Side-chain preferences of a nanobody against an actinomycete phosphopantetheine-binding protein

The most distinctive residue of the site was a serine at the start of a helix, in the motif where carrier proteins typically receive their phosphopantetheine arm. Beside it, the target, a phosphopantetheine-binding protein from Actinomycetes, presented a hydrophobic surface bordered by charged residues.

Target sequence: MWDDRFEQILRPFLPFLPPQEELTPESDLKDLGLDSLGTVQLLGTLEEDYQVRFRDSALTMDTFRTAGVLWDTVRGMLQSTAS

Starting nanobody sequence: AVQLQASGGGFVQPGGSLRLSCAASGFTFSTALMGWFRQAPGKEREFVSYIFIALDLTYYADSVKGRFTISRDNSKNTVYLQMNSLRAEDTATYYCAKINRGLNPGSPGAAEYWGQGTQVTVSS

In silico complex, binder last:
């Protein structure tokens, strides 16, 4: 599961997610209110906060479908840059 | 080397249309964040529109929403700005830019590379 940092970054982009409702790996980000502008801003925020750059193969709409897929993508990049 | 070649500017009456083109080279076009900015005399360069090509996500300044459409042709490495219902206040030099994502992509400071401007003049 992701750390508090990832969730703190993601929640502001999900206006339809109630504050008391749990965010799960299966949570659909578009259903929770992530739109086109939010997607670009979320990508930029993740890259800035984690100091990573999404590789070309990760730049697909499937990457932003659920919280779990997005986290797995970020985690994979963090492991690649840890050396 | 990165090159951005903007073209398609001209003189047009209010209510008219123009299409700007920006031919790009020197970087991977299909995953780029590309945008249009404009600068009127005596004013700062301001955001018009961007497209994040890989995700086909577009965004527009409020002043141009519903009148301008950004698009691209990946086979030609070219971004377009279709400008409809032009007004006198749209008169400006229009610049194509390759934008760094991750900060404020609507800021001129986010642009990594600028094209040369193309003049658009809307006057009766």
């Amino acid at each position: 599961m992701w750390d508090d940092r990832f969730e703190q970054i993601l929640r502001p982009f999900l206006p339809f997610l109630p504050p008391q409702e749990e965010l799960t790996p299966e949570s659909d980000l578009k259903d929770l209110g992530l739109d086109s502008l939010g997607t670009v801003q979320l990508l930029g925020t993740l890259e800035e906060d984690y100091q990573v750059r999404f590789r070309d193969s990760a730049l697909t709409m499937d990457t932003f479908r659920t919280a779990g897929v997005l986290w797995d993508t970020v985690r994979g990049m963090l492991q690649s840059t840890a050396s | 080397a990165v090159q951005l070649q903007a073209s398609g500017g001209g003189f047009v009456q209010p209510g008219g249309s123009l299409r700007l083109s920006c031919a790009a080279s020197g970087f991977t076009f299909s995953t780029a964040l590309m945008g249009w900015f404009r600068q009127a005399p005596g004013k700062e360069r301001e955001f018009v529109s961007y497209i994040f090509i890989a995700l086909d996500l577009t965004y527009y300044a409020d002043s141009v929403k519903g009148r301008f459409t950004i698009s691209r042709d990946n086979s030609k490495n070219t971004v377009y700005l279709q400008m409809n219902s032009l007004r006198a206040e749209d008169t400006a030099t229009y610049y194509c830019a390759k934008i760094n994502r991750g900060l404020n992509p609507g800021s001129p400071g986010a642009a990594e590379y600028w094209g040369q401007g193309t003049q658009v003049t809307v006057s009766s």

All structures and outcomes described here were computed, not measured. Initially, the binder's CDR2 residues Tyr50, Phe52, Ala54, Leu55, Leu57 and Tyr59 covered the target from that serine, Ser36, across Val40 and Leu43 to the loop bearing Leu59. In CDR3, Arg101 formed a salt bridge with target Glu47. Each step modified the running best, beginning with this design.

In the L55F variant, the predicted bond with the target was weaker than in the running best. Binder Leu55 had rested against target Leu59, Thr60 and Met61, whereas the variant could not be placed reliably. The rigid ring may have fitted this loop poorly.

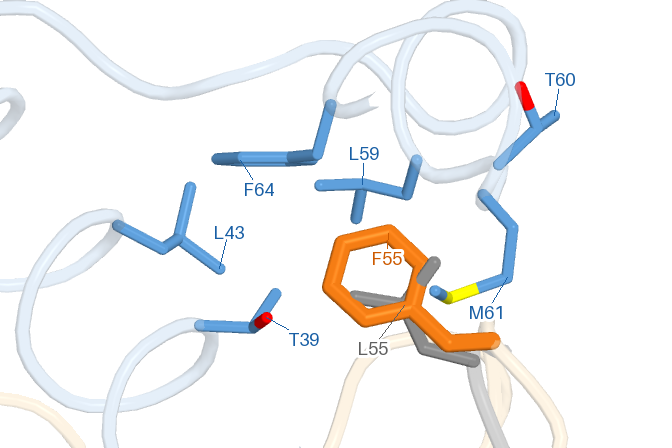
L55F near target Leu59, Thr60 and Met61, with the old side chain gray, the new one orange and target residues blue. In every panel, a dashed line is a polar contact in that particular model; some don't hold up in repeat predictions, and the text doesn't count them.

The variant combining I53L, G102K, L103S and G106L was predicted to be a better binder, and became the running best. In CDR3, Leu106 reached target Leu37, which glycine had not, while Ser103 gave up packing on target Glu48 and Lys102 only grazed it. Binder residue 53 remained without steady contact, but Tyr50 gained hydrogen bonds to target Ser36 and the Leu37 backbone. Covering Leu37 plausibly helped, although no substitution was isolated.

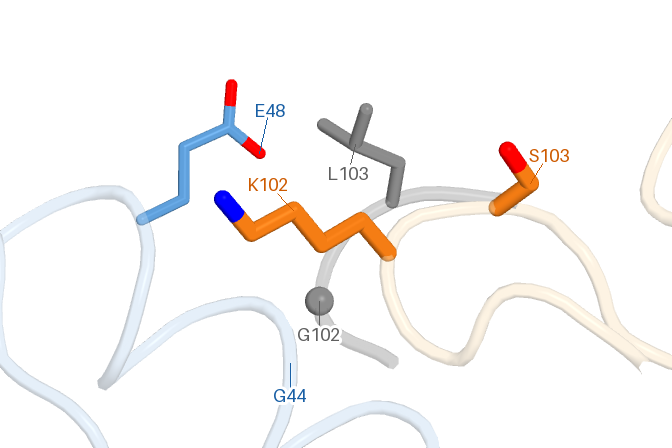
G102K and L103S beside target Gly44 and Glu48.

With L55V, L57W, R101L and P105L, the modelled hold on the target loosened greatly. The binder's leucines had covered the target's loop and Ser36 region, Arg101 had paired with target Glu47, and Pro105 had met target Leu37 and Gln41. No dependable arrangement emerged to show which change mattered.

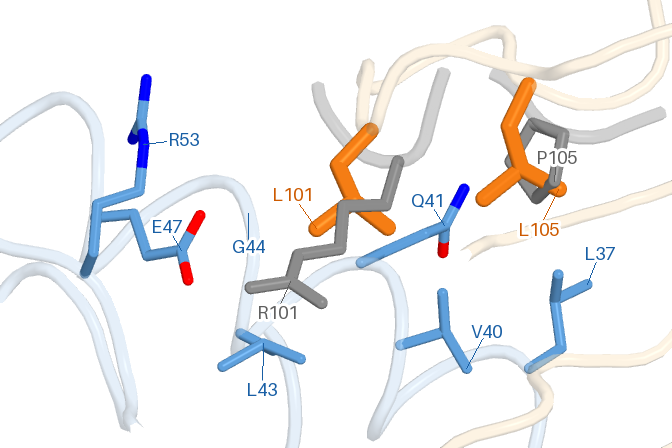
R101L and P105L with target Leu37, Gln41, Leu43 and Glu47.

In the L33I, Y59G and N104Q variant, the computed bond was weaker. Binder positions 33 and 104 stayed marginal, but Gly59 left nothing to pack against target Leu37, and binder Tyr50 lost its hydrogen bond to the backbone of target Ser36. Removal of the ring seemed the likeliest cause.

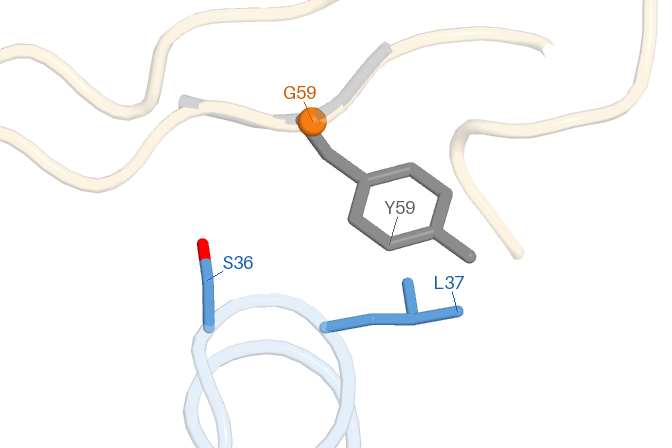
Y59G beside target Ser36 and Leu37.

The T31M, A54L, L55M and Y59S variant was predicted to be a far worse binder. The original residues at 31, 54 and 55 had all met target Leu59, and binder Tyr59 had covered target Leu37. Crowding at the loop was conceivable, but the complex was too uncertain to tell.

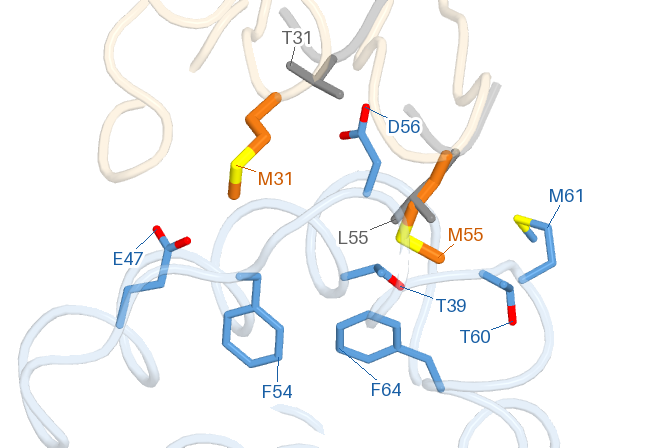
L55M and T31M near target Asp56, Thr60, Met61 and Phe64.

With T31S, R101P, N104P and L106G, the expected hold loosened sharply. These substitutions removed the side chains that met target Glu47 from position 101 and target Leu37 from position 106, and no trustworthy placement remained. The prolines, which restrict the backbone, may also have distorted CDR3.

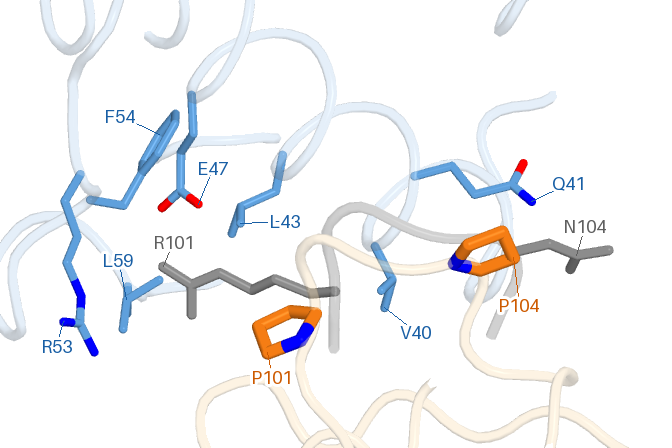
R101P and N104P with target Gln41, Leu43, Glu47 and Arg53.

In the R101Y variant, the predicted bond was stronger, and the substitution was carried forward. Arginine had paired with target Glu47, but at the price of lying near the like charge of target Arg53. Tyrosine kept a hydrogen bond to Glu47 and packed along target Leu43, Gly44 and Glu47. A neutral ring probably suited this spot, where glycine leaves the helix surface open, while avoiding the repulsion.

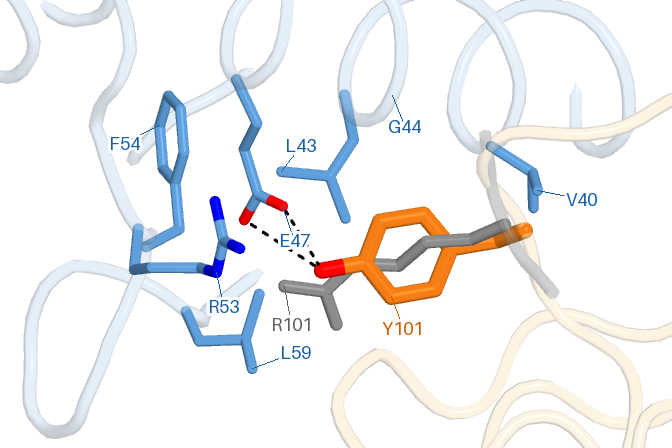
R101Y among target Leu43, Gly44, Glu47 and Arg53.

The A54D, Y101K and K102R variant was modelled as a far worse binder. Binder Ala54 had touched target Leu59, while Tyr101 and Lys102 had both engaged target Glu47, the lysine now through a salt bridge. The variant had no reliable placement, but new charges beside hydrophobic surface offered a possible explanation.

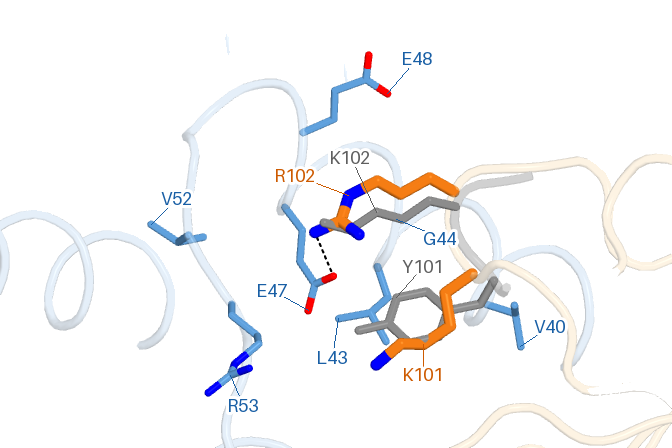
Y101K and K102R near target Leu43, Glu47, Glu48 and Arg53.

With F52L, the computed hold loosened. Binder Phe52 had lain on target Val40 and Leu43, which leucine scarcely reached, and binder Leu57, Tyr101 and Lys102 also lost some packing. This central patch apparently needed the breadth of the ring as well as its hydrophobicity.

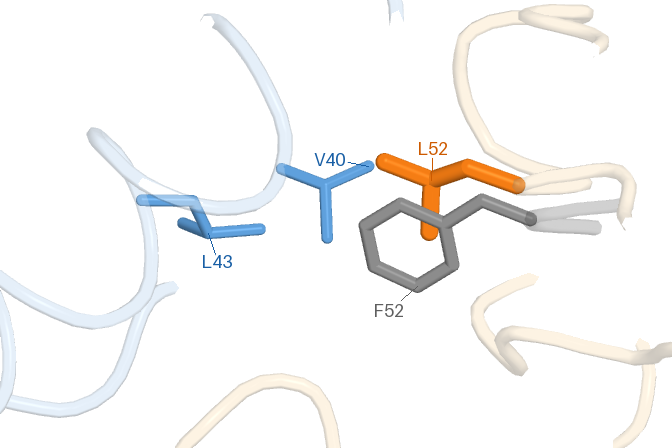
F52L over target Val40 and Leu43.

In the P105A variant, the predicted bond was weaker. Alanine lost the proline's contact with target Leu37, and the hydrogen bonds from binder Tyr50 to target Ser36 and Leu37 disappeared. Proline may have both supplied packing and steadied the shape of CDR3.

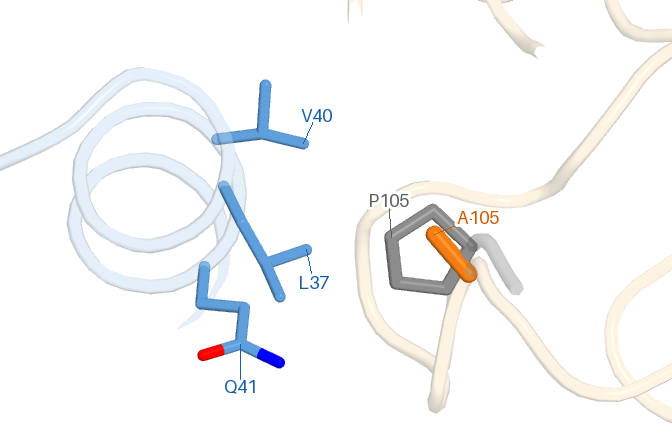
P105A beside target Leu37, Val40 and Gln41.

The L57Y variant was expected to be a far worse binder. Tyrosine still met target Ser36 and Thr39 but lost the leucine's contact with target Met61, and binder Leu55 parted from target Leu59. Despite gains elsewhere, the longer, more polar side chain seemed ill suited to the space between helix and loop.

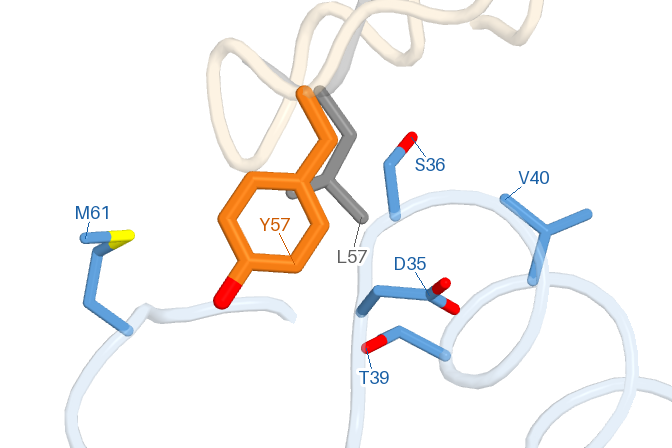
L57Y with target Ser36, Thr39 and Met61.

With Y59F, the modelled hold was essentially unchanged, and the running best kept its tyrosine. Both rings packed against target Leu37, suggesting that the hydroxyl contributed little. This agreed with the earlier decline when the whole side chain was removed alongside other substitutions.

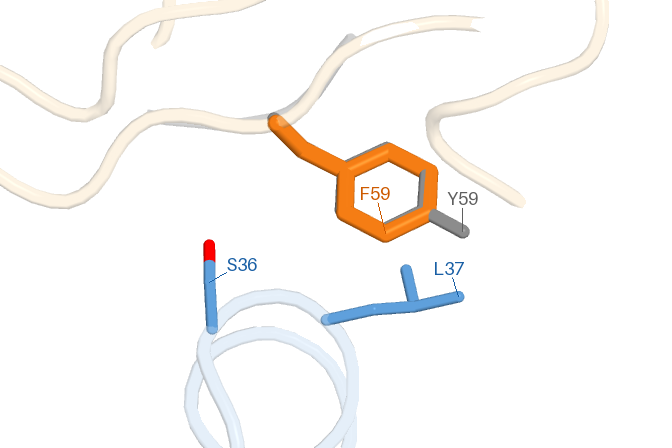
Y59F beside target Ser36 and Leu37.

In the Y50L, F52I, Y101L and K102R variant, the computed bond was far weaker. Binder Leu50 and Leu101 lacked the hydroxyls that had bonded to target Ser36 and Glu47, Ile52 no longer reached target Leu43, and Arg102 did not keep the salt bridge to Glu47. Polar and nonpolar contacts fell together, so their shares could not be separated.

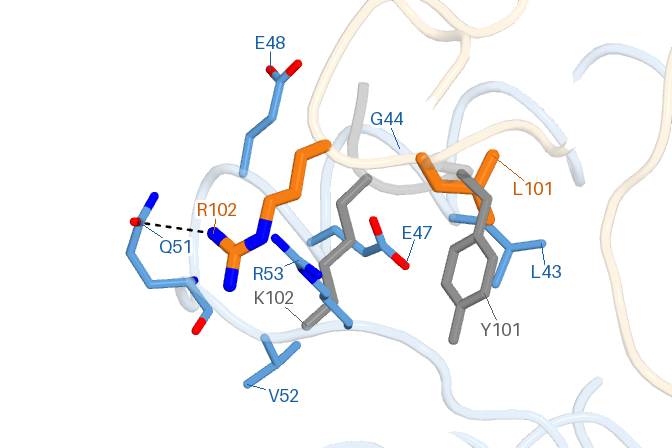
Y101L and K102R near target Leu43, Glu47 and Glu48, with the old binder laid onto the new pose.

The L55R variant was predicted to be a worse binder. Arginine found no steady partner where leucine had met target Leu59, Thr60 and Met61, and neighbouring binder Ala54 also left Leu59. Taken with L55F, this suggested that the loop preferred an aliphatic side chain of moderate size.

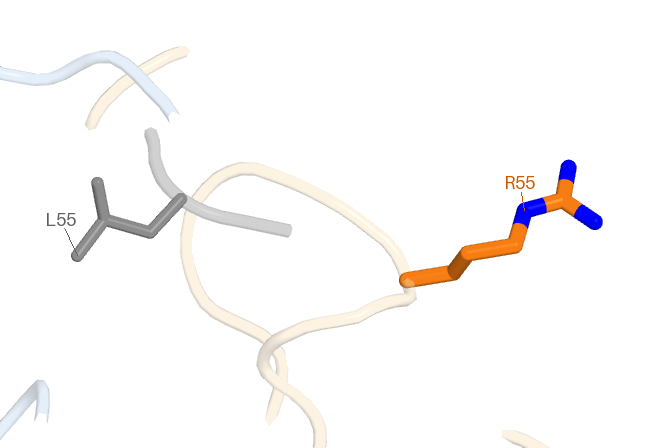
L55R, with the old binder laid onto the new pose and no target residue near enough to draw.

With L33V, F52L and Y59G, the expected hold loosened greatly. Binder Leu33 had been marginal, but the rings at 52 and 59 had covered target Val40, Leu43 and Leu37. The variant's position was uncertain, although the result was consistent with further trimming compounding the cost of F52L.

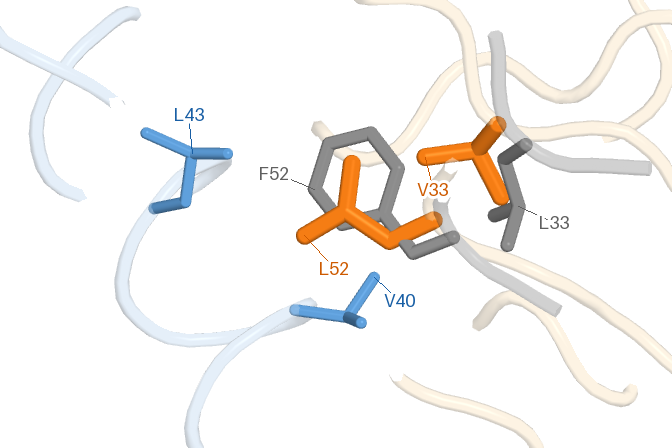
F52L and L33V near target Val40 and Leu43.

In the Y50H, L53I and K102Y variant, the predicted bond was stronger, making it the running best. Binder Tyr102 traded the lysine's salt bridge for packing on target Gly44, Glu47 and Glu48 and hydrogen bonds to target Glu47 and Arg53. Binder His50 lost the tyrosine's hydrogen bonds, Pro105 left target Leu37, and Ile53 made no steady contact, while binder Leu57 and Tyr101 gained packing on target Val40. Tyr102 was the most plausible contributor, but was not tested alone.

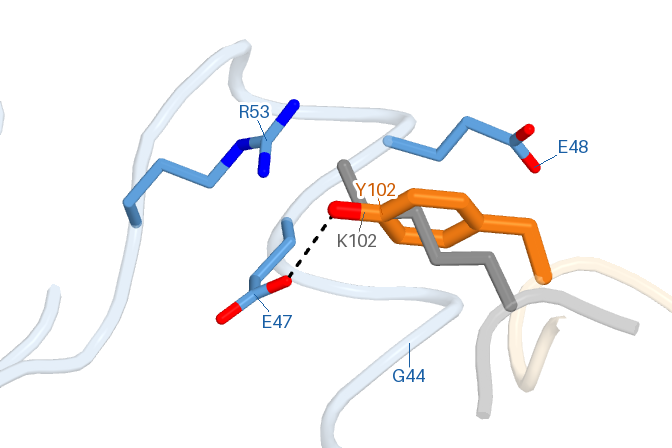
K102Y among target Gly44, Glu47, Glu48 and Arg53.

The A54V, L55F and Y101F variant was modelled as a far worse binder. Without the hydroxyl, binder Phe101 lost the hydrogen bond to target Glu47. The binder also shifted, with Phe55 meeting target Thr39, Thr60 and Phe64, and Phe52 leaving target Leu43 and Leu59. Either added bulk in CDR2 or the missing polar anchor could have displaced it.

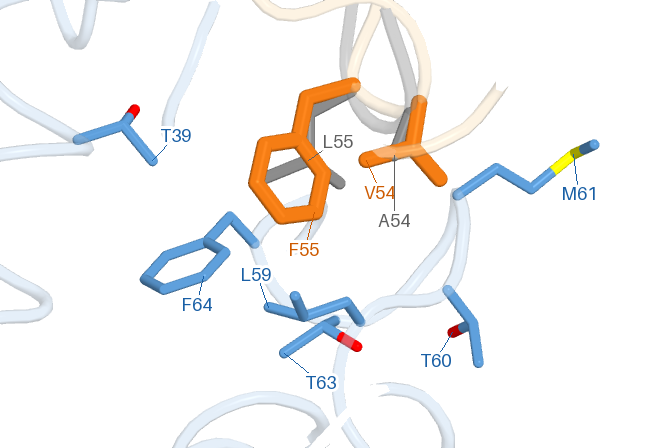
L55F and A54V near target Thr39, Leu59, Thr60 and Phe64, with the old binder laid onto the new pose.

With L57I, Y102G, L106G and E112D, the computed hold loosened sharply. The glycines removed side chains that had covered target Glu47 and Leu37, and isoleucine altered the branching beside target Thr39 and Met61; binder Glu112 had lacked a steady partner. Lost packing was a reasonable explanation, though no credible complex was available to confirm it.

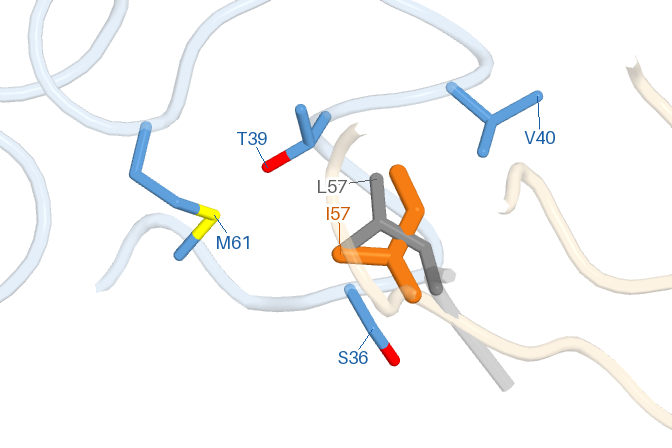
L57I with target Ser36, Thr39, Val40 and Met61.

The best design overall came from the Y50H, L53I and K102Y step. It differed from the start by Y50H, R101Y, G102Y, L103S and G106L, had a confidently modelled interface, and was predicted to bind far better than the starting nanobody.

Its sequence: AVQLQASGGGFVQPGGSLRLSCAASGFTFSTALMGWFRQAPGKEREFVSHIFIALDLTYYADSVKGRFTISRDNSKNTVYLQMNSLRAEDTATYYCAKINYYSNPLSPGAAEYWGQGTQVTVSS

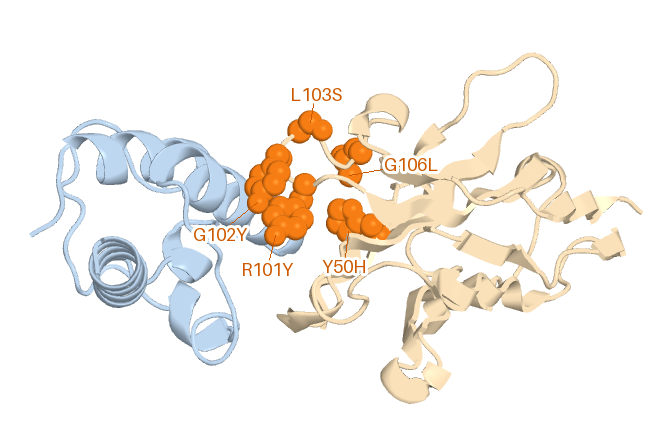
The whole final complex, with the target pale blue, the binder pale orange and side chains that differ from the start as orange spheres.

Overall, the predictions favored a closely fitted hydrophobic centre with tyrosines at its charged edge. In CDR2, they favored phenylalanine at 52 over target Val40 and Leu43, and leucines at 55 and 57 against the target's Leu59 to Met61 loop and adjoining helix. Around target Leu37 and Gln41, the preferred binder carried an aromatic ring at 59, with or without a hydroxyl, proline at 105 and leucine at 106. Near target Gly44, Glu47 and Arg53, binder tyrosines at 101 and 102 combined packing with hydrogen bonding, although support for positions 102 and 106 came only from combined substitutions. The predictions disfavored aromatic bulk at binder positions 55 and 57, positive charge at 55 or 101, a smaller side chain at 52, and combinations that cut contacting residues back to glycine.